# Supplementary note: replacements in a designed minibinder against a Bacillaceae MurF-type ligase

The site considered here poses a mixed chemical problem. Greasy and aromatic side chains lie on neighbouring helices, with positively charged arginines and polar asparagines around them, and a loop along one edge. A binder must bury nonpolar surface without stranding charge.

The target was UDP-N-acetylmuramoyl-tripeptide--D-alanyl-D-alanine ligase from Bacillaceae, an enzyme of bacterial cell-wall synthesis. The structures and the binding outcomes were all computed, not measured, and may be mistaken.

Target sequence: MDENHQKRSIIAITGSAGKTTTKELIASILSRRLKILKSKRNLNLPKYTENYAKSILPAHQALVLEYGMLKAGDIRKHCSIIQPNISIITTIGNAHIGNFNSSIVELARAKSEIIEGMDPLGRLYINADDTNSKLLVTDSFKGKIATVGIKEKADYQARNVTYSNVGMNFQVKMDGSIHNFSVPLYGLHNIYNALFSIAVTHQLGFTPKEMQQGFNFSNQILRNSRRLFVYRIANNVQIIDDTWSANPQATKAALDVLENLGKNNNIAVLGNMLELGGYTADGHKEVGEYLTKKKVHTLFTYGDYAKNIADAAIQSGFPKEKVFHFIEINSLNMALIRTLTPGTTVLIKGSHSLKMNRTVRYLRSFYK

Starting minibinder, 65 residues: MTFAERLVKQMRKFVAEDEEARKEFRKRFPGSKVPTDNDLLEFFEFLQSHDDLMERFLKFAEANR

Backbone model:
């Protein structure tokens, strides 16, 4: 244990995406040596922080808390209940931006409440590659700021990023040496989640070996997560289950995963992306245009907004005879079942309320 | 074996073994002495709107691989 850990570490994670994953990765590493309290699942509003505060025991050596918000002021409220001394802001992005009058500036201001509410001499971790994070209000913060990144120079920078059969592989230089990491999660966004967990736990005195052991253990927590989880079944069929949620940025990331894991027959099954407000039409159009640049051979779309994905893909040159739009999920499921052949890789993604995890279950139930 | 062929194989066994499934199948496909593959696919389509019976079928299929 780090000798400077006499005071309890109180780790709070906020941001537009990756809060739950980052929390689970940190908790998996810390629990190798420490007794911890962590937020349950994605229960991340102030009322849940009040419950966690009542659950703190003297034996808890660290807290790992997810600080979500519905409106400005929520994160300030979290901090008034349990003040963090280590804070992570994962990203400032468009998820739920309609709740902030579609203003990225207002959203960044709301997320900055964690900076104003934390221990003023604490440690703050931010993403160097996230241009919107430049909108964070850090001028008066007197503590230490550390950065994670892939593209830009950062205090914790991933290099040699590759896709493997189990997830993402990458390297980080720490303490004068290059260390290899394997995280059982797909997509570049999960490299950032892993880097935050490495940065925080490195500062707390954990070794690269302990970090990797935590990543290996987290696989049990991430099983059936519906967040870019890959089922590999008979006849070389791969099902990429990304049915927990959807937004344009996350869907583009999922299409990158489909391209990188896919082989000769790649199917994208894309439903509506909800809660985009005025960005709805453009967000779906952007996905359709992006899709034509990736190795996608067949496109299924589900829902009224998702028709814009199909239309934009066709307008951008995607073969019309390979695009199938549905308003009823049952019809989509029958068409998909009739279309699947050996060697297919299929991505399934849409907003949570669409219940597209049922489609994934149907496909899995009949193959070993 | 294709995905559809595997579904048909499992549905045929399920209809033969589950009493409620058999009753519903006969109701929708009267006069069929031997269920056709297309009848069994259409029955799966119906089950997507019959939650209790669909859940039993999925558990059956998962257990029988």
């Amino acid at each position: 244990m780090d000798e400077n850990h006499q005071k309890r570490s109180i780790i709070a994670i906020t941001g537009s995406a990756g809060k739950t994953t980052t929390k689970e990765l940190i908790a998996s590493i810390l629990s190798r040596r420490l007794k911890i309290l962590k937020s349950k699942r994605n229960l991340n509003l102030p009322k849940y922080t009040e419950n966690y505060a009542k659950s703190i025991l003297p034996a808890h050596q660290a807290l790992v808390l997810e600080y979500g918000m519905l409106k400005a002021g929520d994160i300030r409220k979290h901090c008034s209940i349990i003040q963090p001394n280590i804070s992570i802001i994962t990203t400032i992005g468009n998820a739920h931006i309609g709740n902030f009058n579609s203003s990225i500036v207002e959203l960044a201001r709301a997320k900055s409440e964690i900076i104003e509410g934390m221990d003023p001499l604490g440690r703050l971790y931010i993403n160097a590659d996230d241009t919107n994070s430049k909108l964070l209000v850090t001028d008066s913060f007197k503590g230490k700021i550390a950065t994670v990144g892939i593209k830009e120079k950062a205090d914790y920078q991933a290099r040699n990023v590759t896709y493997s059969n189990v997830g993402m592989n990458f390297q980080v230089k720490m303490d004068g040496s290059i260390h290899n990491f394997s995280v059982p999660l797909y997509g570049l966004h999960n490299i950032y989640n892993a880097l935050f967990s490495i940065a925080v736990t490195h500062q707390l005195g954990f070794t690269p070996k302990e970090m990797q052991q935590g990543f290996n253990f987290s696989n049990q927590i991430l099983r059936n997560s519906r967040r870019l989880f890959v089922y590999r079944i008979a006849n070389n069929v791969q099902i990429i289950d990304d049915t927990w949620s959807a937004n344009p940025q996350a869907t583009k990331a999922a299409l990158d995963v489909l391209e990188n894991l896919g082989k000769n027959n790649n199917i994208a099954v894309l439903g509506n992306m909800l809660e985009l407000g005025g960005y709805t039409a453009d967000g779906h159009k952007e996905v359709g245009e992006y899709l034509t640049k990736k190795k996608v051979h067949t496109l299924f779309t589900y829902g009224d907004y998702a028709k814009n994905i199909a239309d934009a893909a066709i307008q951008s040159g995607f073969p019309k005879e390979k695009v199938f739009h549905f308003i009823e999920i049952n019809s989509l499921n029958m068409a998909l079942i009739r279309t699947l052949t050996p060697g297919t890789t299929v991505l399934i993604k849409g907003s949570h309320s669409l219940k597209m995890n049922r489609t994934v279950r149907y496909l899995r139930s009949f193959y070993k | 074996m294709t995905f559809a062929e595997r579904l048909v194989k499992q549905m045929r066994k399920f209809v033969a073994e589950d009493e409620e499934a058999r009753k519903e199948f006969r109701k929708r496909f009267p006069g069929s002495k031997v269920p056709t593959d297309n009848d069994l696919l259409e029955f799966f389509e119906f089950l997507q709107s019959h939650d209790d019976l669909m859940e039993r079928f999925l558990k059956f299929a998962e257990a029988n691989r």

On the target, M334, I337, Y362 and F366 formed the nonpolar part of the site. R338, R358 and R361 supplied positive charge, N330 and N333 offered polar groups, and L340, Y367 and K368 lay toward the loop edge. Each trial below altered the working design, meaning the best design so far by prediction.

## Trial 1: F44->S + D51->N

Binding strength for the F44->S + D51->N variant was predicted to be far lower than for the working design, which stayed as it was. Binder F44, on helix 3, had packed against target M334, I337, Y362 and F366, while D51, on helix 4, had formed a salt bridge with target R358. The model found no dependable placement for the variant. Small, polar serine probably suited that nonpolar pocket poorly, though the neutral N51 may also have contributed.

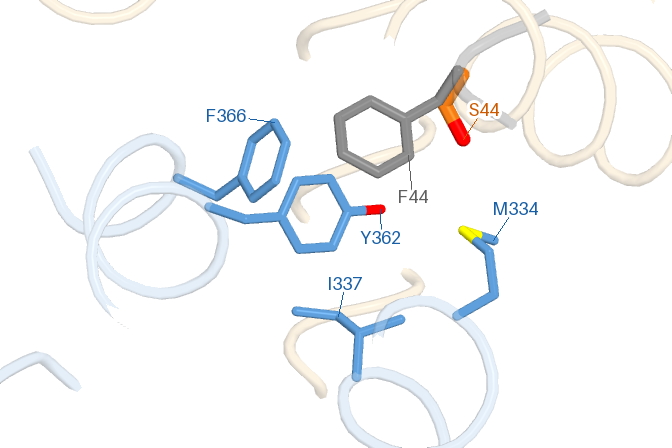
Binder F44->S near target M334, I337, Y362 and F366, with the old side chain in gray, the new one in orange and the target's residues in blue. Throughout, dashed lines are the polar contacts of just the one model drawn; the text follows the consensus of the predictions, so the two can differ.

## Trial 2: R6->H + R65->A

With R6->H + R65->A, the binder's engagement with the target would likely have been preserved, and the working design was kept. R6, on helix 1, had packed on target F366 and Y367. H6 still did so, and its side chain added a hydrogen bond to the backbone of F366. At the end of the chain, A65 remained against target K368, as R65 had been. The retained contacts plausibly account for the level result.

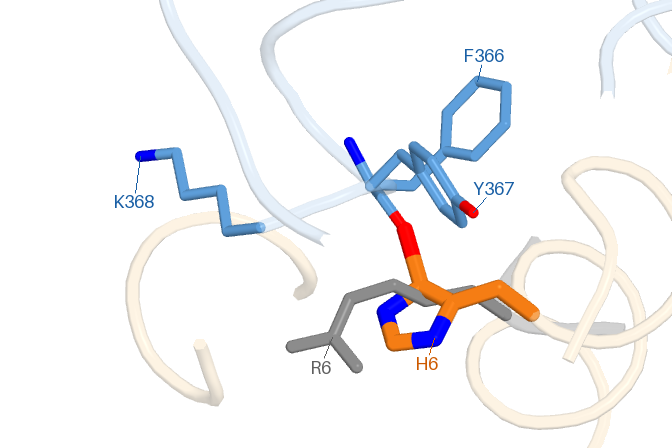
Binder R6->H near target F366, Y367 and K368.

## Trial 3: F3->H + L58->F

Binding with F3->H + L58->F was predicted to worsen greatly, so neither replacement was carried forward. F3, on helix 1, had packed on target I337, L340, L363, F366 and Y367, and its backbone had hydrogen-bonded to Y367. L58, on helix 4, had packed on target R361 and Y362. The modelled pose of the variant could not be trusted. Histidine is more polar than phenylalanine and may have fitted these nonpolar neighbours less well, but the bulkier F58 could equally have been responsible.

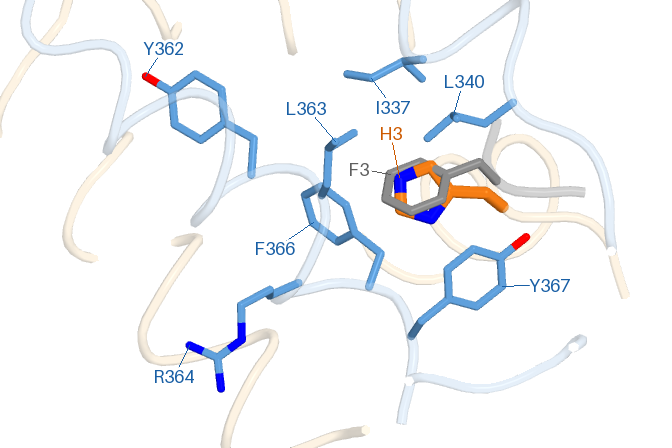
Binder F3->H, laid onto the earlier design's pose, near target I337, L340, Y362, L363, R364, F366 and Y367.

## Trial 4: F44->V + Q48->K

Binding strength for the F44->V + Q48->K variant was expected to be far lower than for the working design, which again stood. F44 had filled the space beside target M334, I337, Y362 and F366. Q48, also on helix 3, had packed on target N330 and Y362 and hydrogen-bonded to N333 and to the backbone of N330. No reliable arrangement emerged for V44 and K48. Valine is nonpolar but smaller than phenylalanine, so lost packing is a reasonable inference; the added charge of K48 was not tested separately.

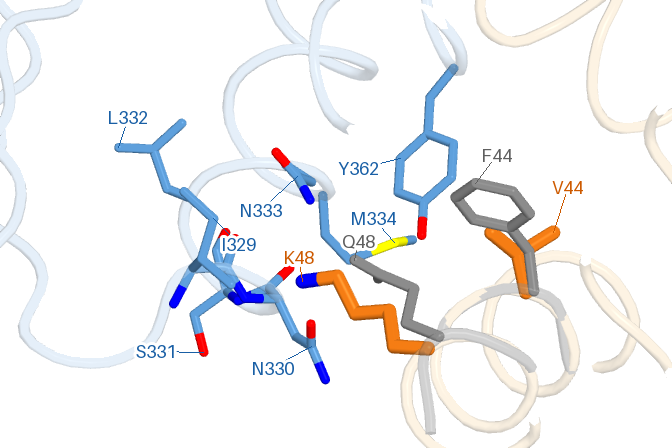
Binder F44->V and Q48->K, laid onto the earlier design's pose, near target N330, N333, M334 and Y362.

## Trial 5: F3->A + R65->N

Had the binder taken on F3->A + R65->N, its engagement with the target would likely have been severely impaired. The working design therefore kept F3, with its packing on target I337, L340, L363, F366 and Y367, and R65, which lay against target K368. The model did not settle on a position for the variant. The contacts did not show which replacement mattered, or why.

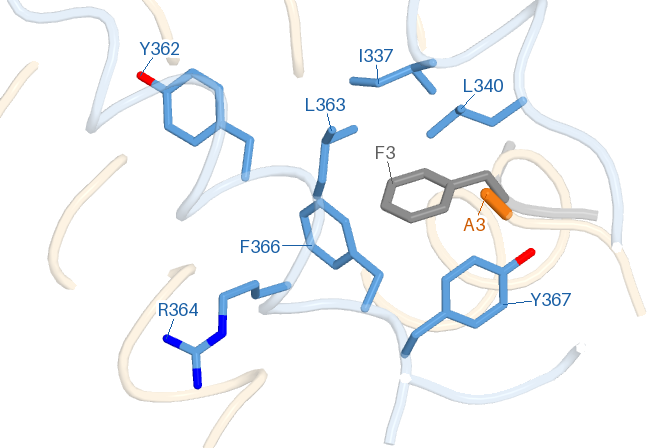
Binder F3->A, laid onto the earlier design's pose, near target I337, L340, Y362, L363, R364, F366 and Y367.

## Trial 6: R6->A + Q48->M

Binding with R6->A + Q48->M was predicted to improve, and both replacements were carried forward. A6 still packed on target F366 and Y367. M48 gave up the hydrogen bonds of Q48 to N330 and N333, but packed on N330, N333, M334 and Y362. Elsewhere, F3 gained contact with target V237 and the backbone of A4 bonded to that of I337, while M1 lost its backbone hydrogen bond to N235. Nonpolar methionine may have suited M334 and Y362 better than glutamine, although the pair was not separated.

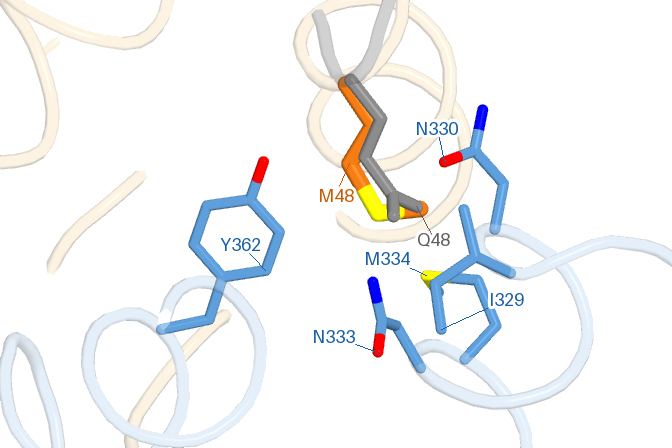
Binder Q48->M near target I329, N330, N333, M334 and Y362.

## Trial 7: F3->Y + A6->G

Binding strength for the F3->Y + A6->G variant was predicted to be far lower than for the working design, so F3 and A6 remained. Y3 kept its packing on target I337, L340, L363, F366 and Y367, lost V237, and gained side-chain hydrogen bonds to the backbone of Y362 and L363. G6 no longer packed on F366 and Y367, but made a backbone hydrogen bond to Y367. The backbone bond between binder A4 and target I337 disappeared. These mixed changes do not explain so large a predicted loss.

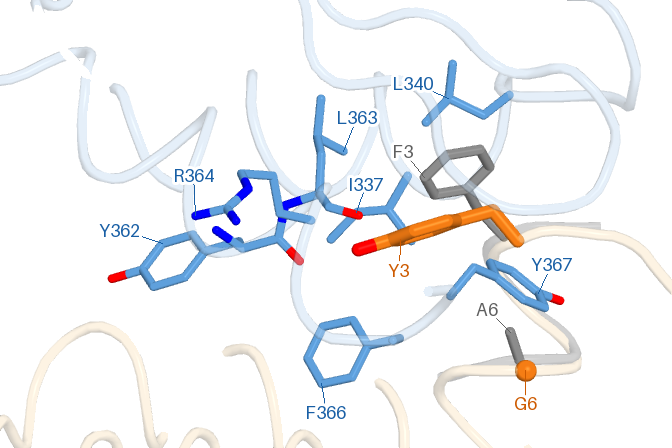
Binder F3->Y and A6->G near target I337, L340, Y362, L363, R364, F366 and Y367.

## Trial 8: M1->W + E55->Y

With M1->W + E55->Y, the binder's engagement with the target would likely have been badly impaired, and neither was adopted. M1, in the leading loop, had made a backbone hydrogen bond to target Y367; W1 made only marginal contact with T341 and P342. E55, on helix 4, had formed a salt bridge with target R361, whereas Y55 held no lasting contact. Neutral tyrosine cannot replace glutamate's negative charge opposite an arginine, which may explain part of the loss.

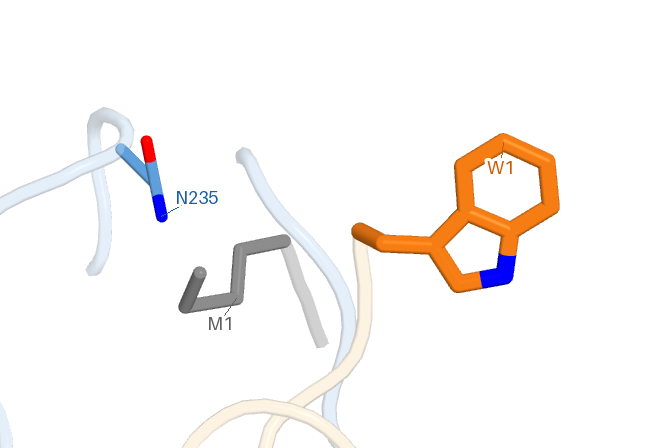
Binder M1->W near target N235.

## Trial 9: F3->A + N38->E

Binding with F3->A + N38->E was predicted to improve, and both replacements joined the working design. A3 packed on target I337, L340 and Y367, giving up V237, L363 and F366; its backbone bonded to Y367 and to the backbone of L340. On helix 3, N38 had only grazed target R338, while E38 formed a salt bridge with it. That pairing of opposite charges is a plausible source of the gain. The contacts do not show why F3->A was acceptable here but not beside R65->N in the earlier background.

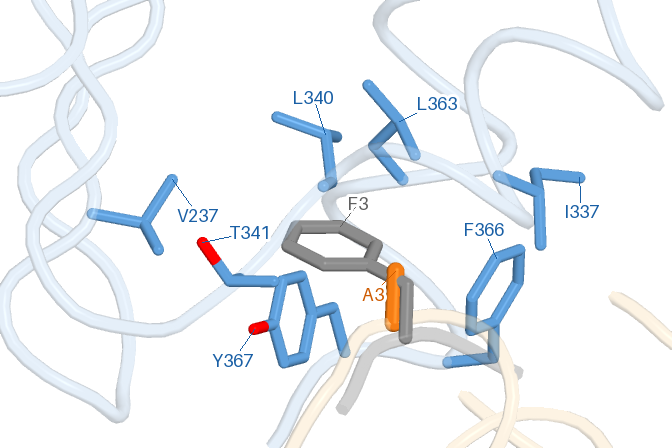
Binder F3->A near target V237, I337, L340, T341, L363, F366 and Y367.

## Trial 10: E38->M + L58->A

Binding strength for the E38->M + L58->A variant was modelled as far lower than for the working design, which was retained. E38 had paired with target R338, and L58 had packed on target R361 and Y362. The model could not place the variant with confidence. M38 lacks the charge needed to pair with R338 and A58 offers less nonpolar surface, so either could have contributed.

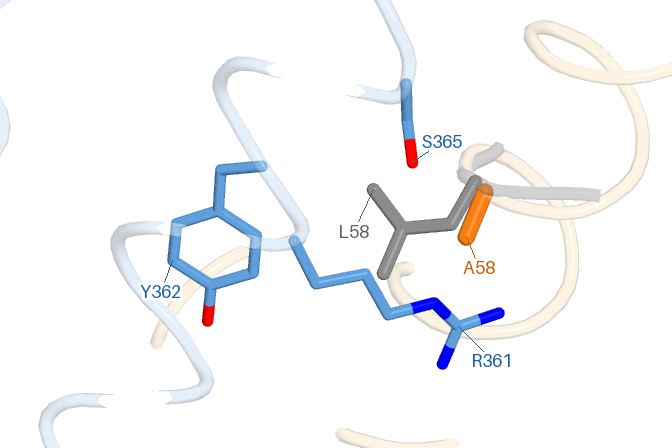
Binder L58->A, laid onto the earlier design's pose, near target R361, Y362 and S365.

## Trial 11: M1->Y + E62->A

Had the binder taken on M1->Y + E62->A, its engagement with the target would likely have been severely impaired; M1 and E62 stayed. M1 had made backbone hydrogen bonds to target N235 and Y367. E62, on helix 4, had formed a salt bridge with R361, hydrogen-bonded to S365 and made a backbone hydrogen bond to K368. The computed pose shifted, and neither new residue kept a stable contact. Uncharged alanine could not maintain the salt bridge, a likely but unisolated part of the loss.

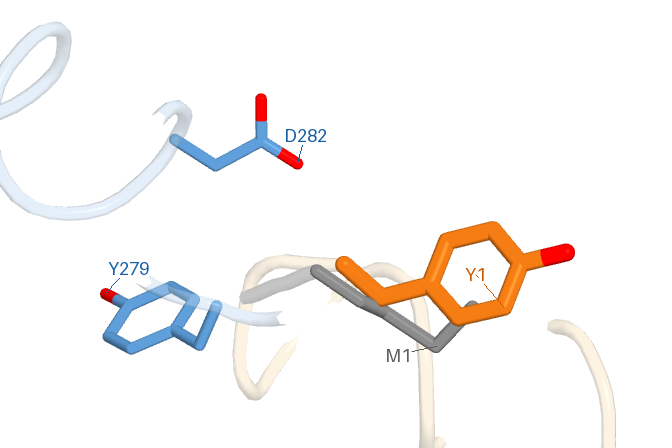
Binder M1->Y near target Y279 and D282, with the old binder laid onto the new pose.

## Trial 12: E45->Y + L58->K

Binding with E45->Y + L58->K was predicted to worsen greatly, and the working design did not change. E45, on helix 3, had packed on target M334, and L58 on target R361 and Y362. The variant yielded no pose worth relying on. K58 would have put a positive charge near positively charged R361, a plausible source of repulsion, but the pair left the effect of Y45 unresolved.

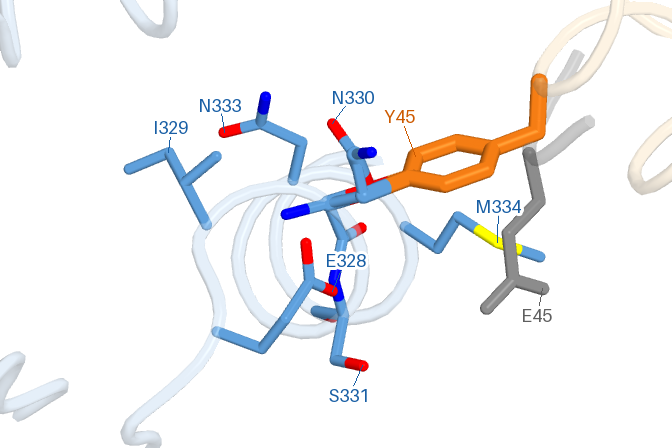
Binder E45->Y near target E328, I329, N330, S331, N333 and M334.

## Trial 13: L7->A + M54->L

Binding strength for the L7->A + M54->L variant was predicted to be lower than for the working design, which kept L7 and M54. L7, on helix 1, had packed on target I337 and F366; A7 reached only F366. L54, on helix 4, preserved M54's packing on target Y362. The smaller side chain at position 7 may therefore have cost useful nonpolar contact, though other contacts also rearranged.

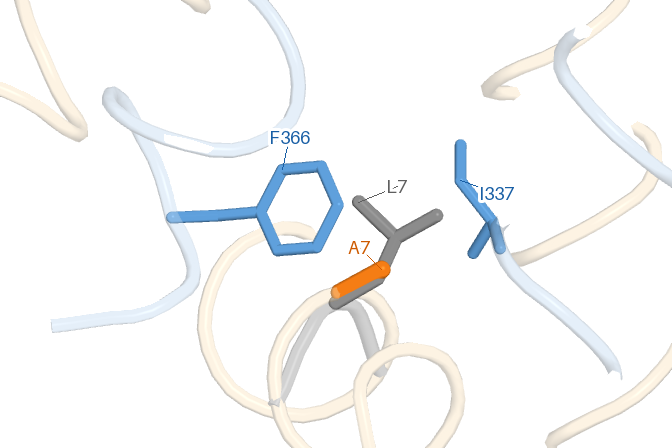
Binder L7->A near target I337 and F366.

## Trial 14: Q10->L + E45->Y

With Q10->L + E45->Y, the binder's engagement with the target would likely have been preserved, and the working design was left as it was. L10, on helix 1, packed on target F366 just as Q10 had. Y45 packed on N330 and M334 and hydrogen-bonded to E328. Against this, L58 lost Y362, A61 lost F366, and E62 lost its salt bridge with R361. These gains and losses may have offset one another.

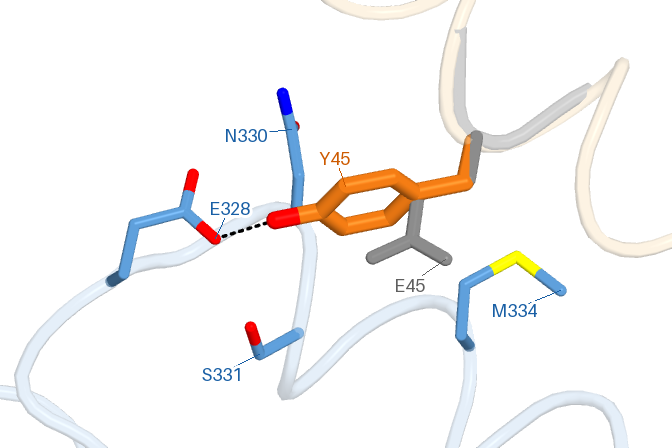
Binder E45->Y near target E328, N330, S331 and M334.

## The final design

The best design overall was the one reached in trial 9, carrying F3->A, R6->A, N38->E and Q48->M. It was predicted to bind far better than the starting minibinder, with a confidently modelled interface.

Final sequence: MTAAEALVKQMRKFVAEDEEARKEFRKRFPGSKVPTDEDLLEFFEFLMSHDDLMERFLKFAEANR

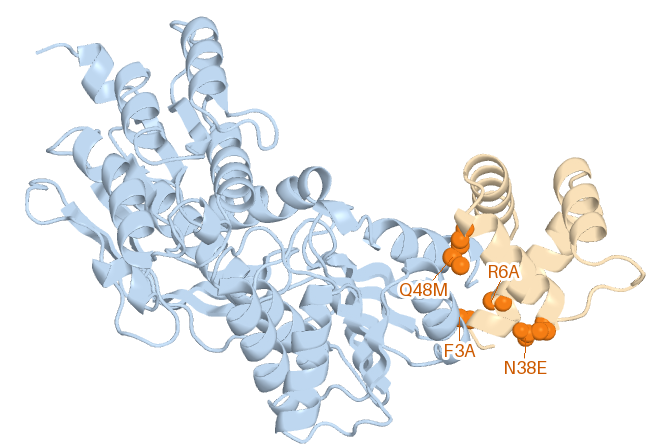
The whole final complex, with the target in pale blue, the binder in pale orange, and the side chains at F3->A, R6->A, N38->E and Q48->M as orange spheres.

## What this target wants from a binder

The predictions favored a nonpolar centre bordered by well-placed negative charge. Position 44 appeared to need a large nonpolar side chain against M334, I337 and Y362, since variants with serine or valine there fared far worse. Leucine at 7 and methionine at 48 extended that surface. Leucine at 58 also seemed worth keeping: variants with phenylalanine, alanine or lysine all fell sharply, though always with a second replacement.

Around this centre, glutamates at 38, 55 and 62 suited R338 and R361. Variants that neutralized any of them were predicted to be far weaker, again only in pairs. Positive charge beside these arginines is best avoided.

Other positions were more forgiving or less clear. Position 6 accepted histidine or alanine, while glycine was tried only in a poor pair. Position 10 accepted leucine, and position 45 accepted tyrosine in one pair but not beside L58->K. Methionine at 1 worked through its backbone, and both aromatic substitutes there belonged to much weaker variants. Alanine at 3 was favored only in the later background, so it should be tested in context.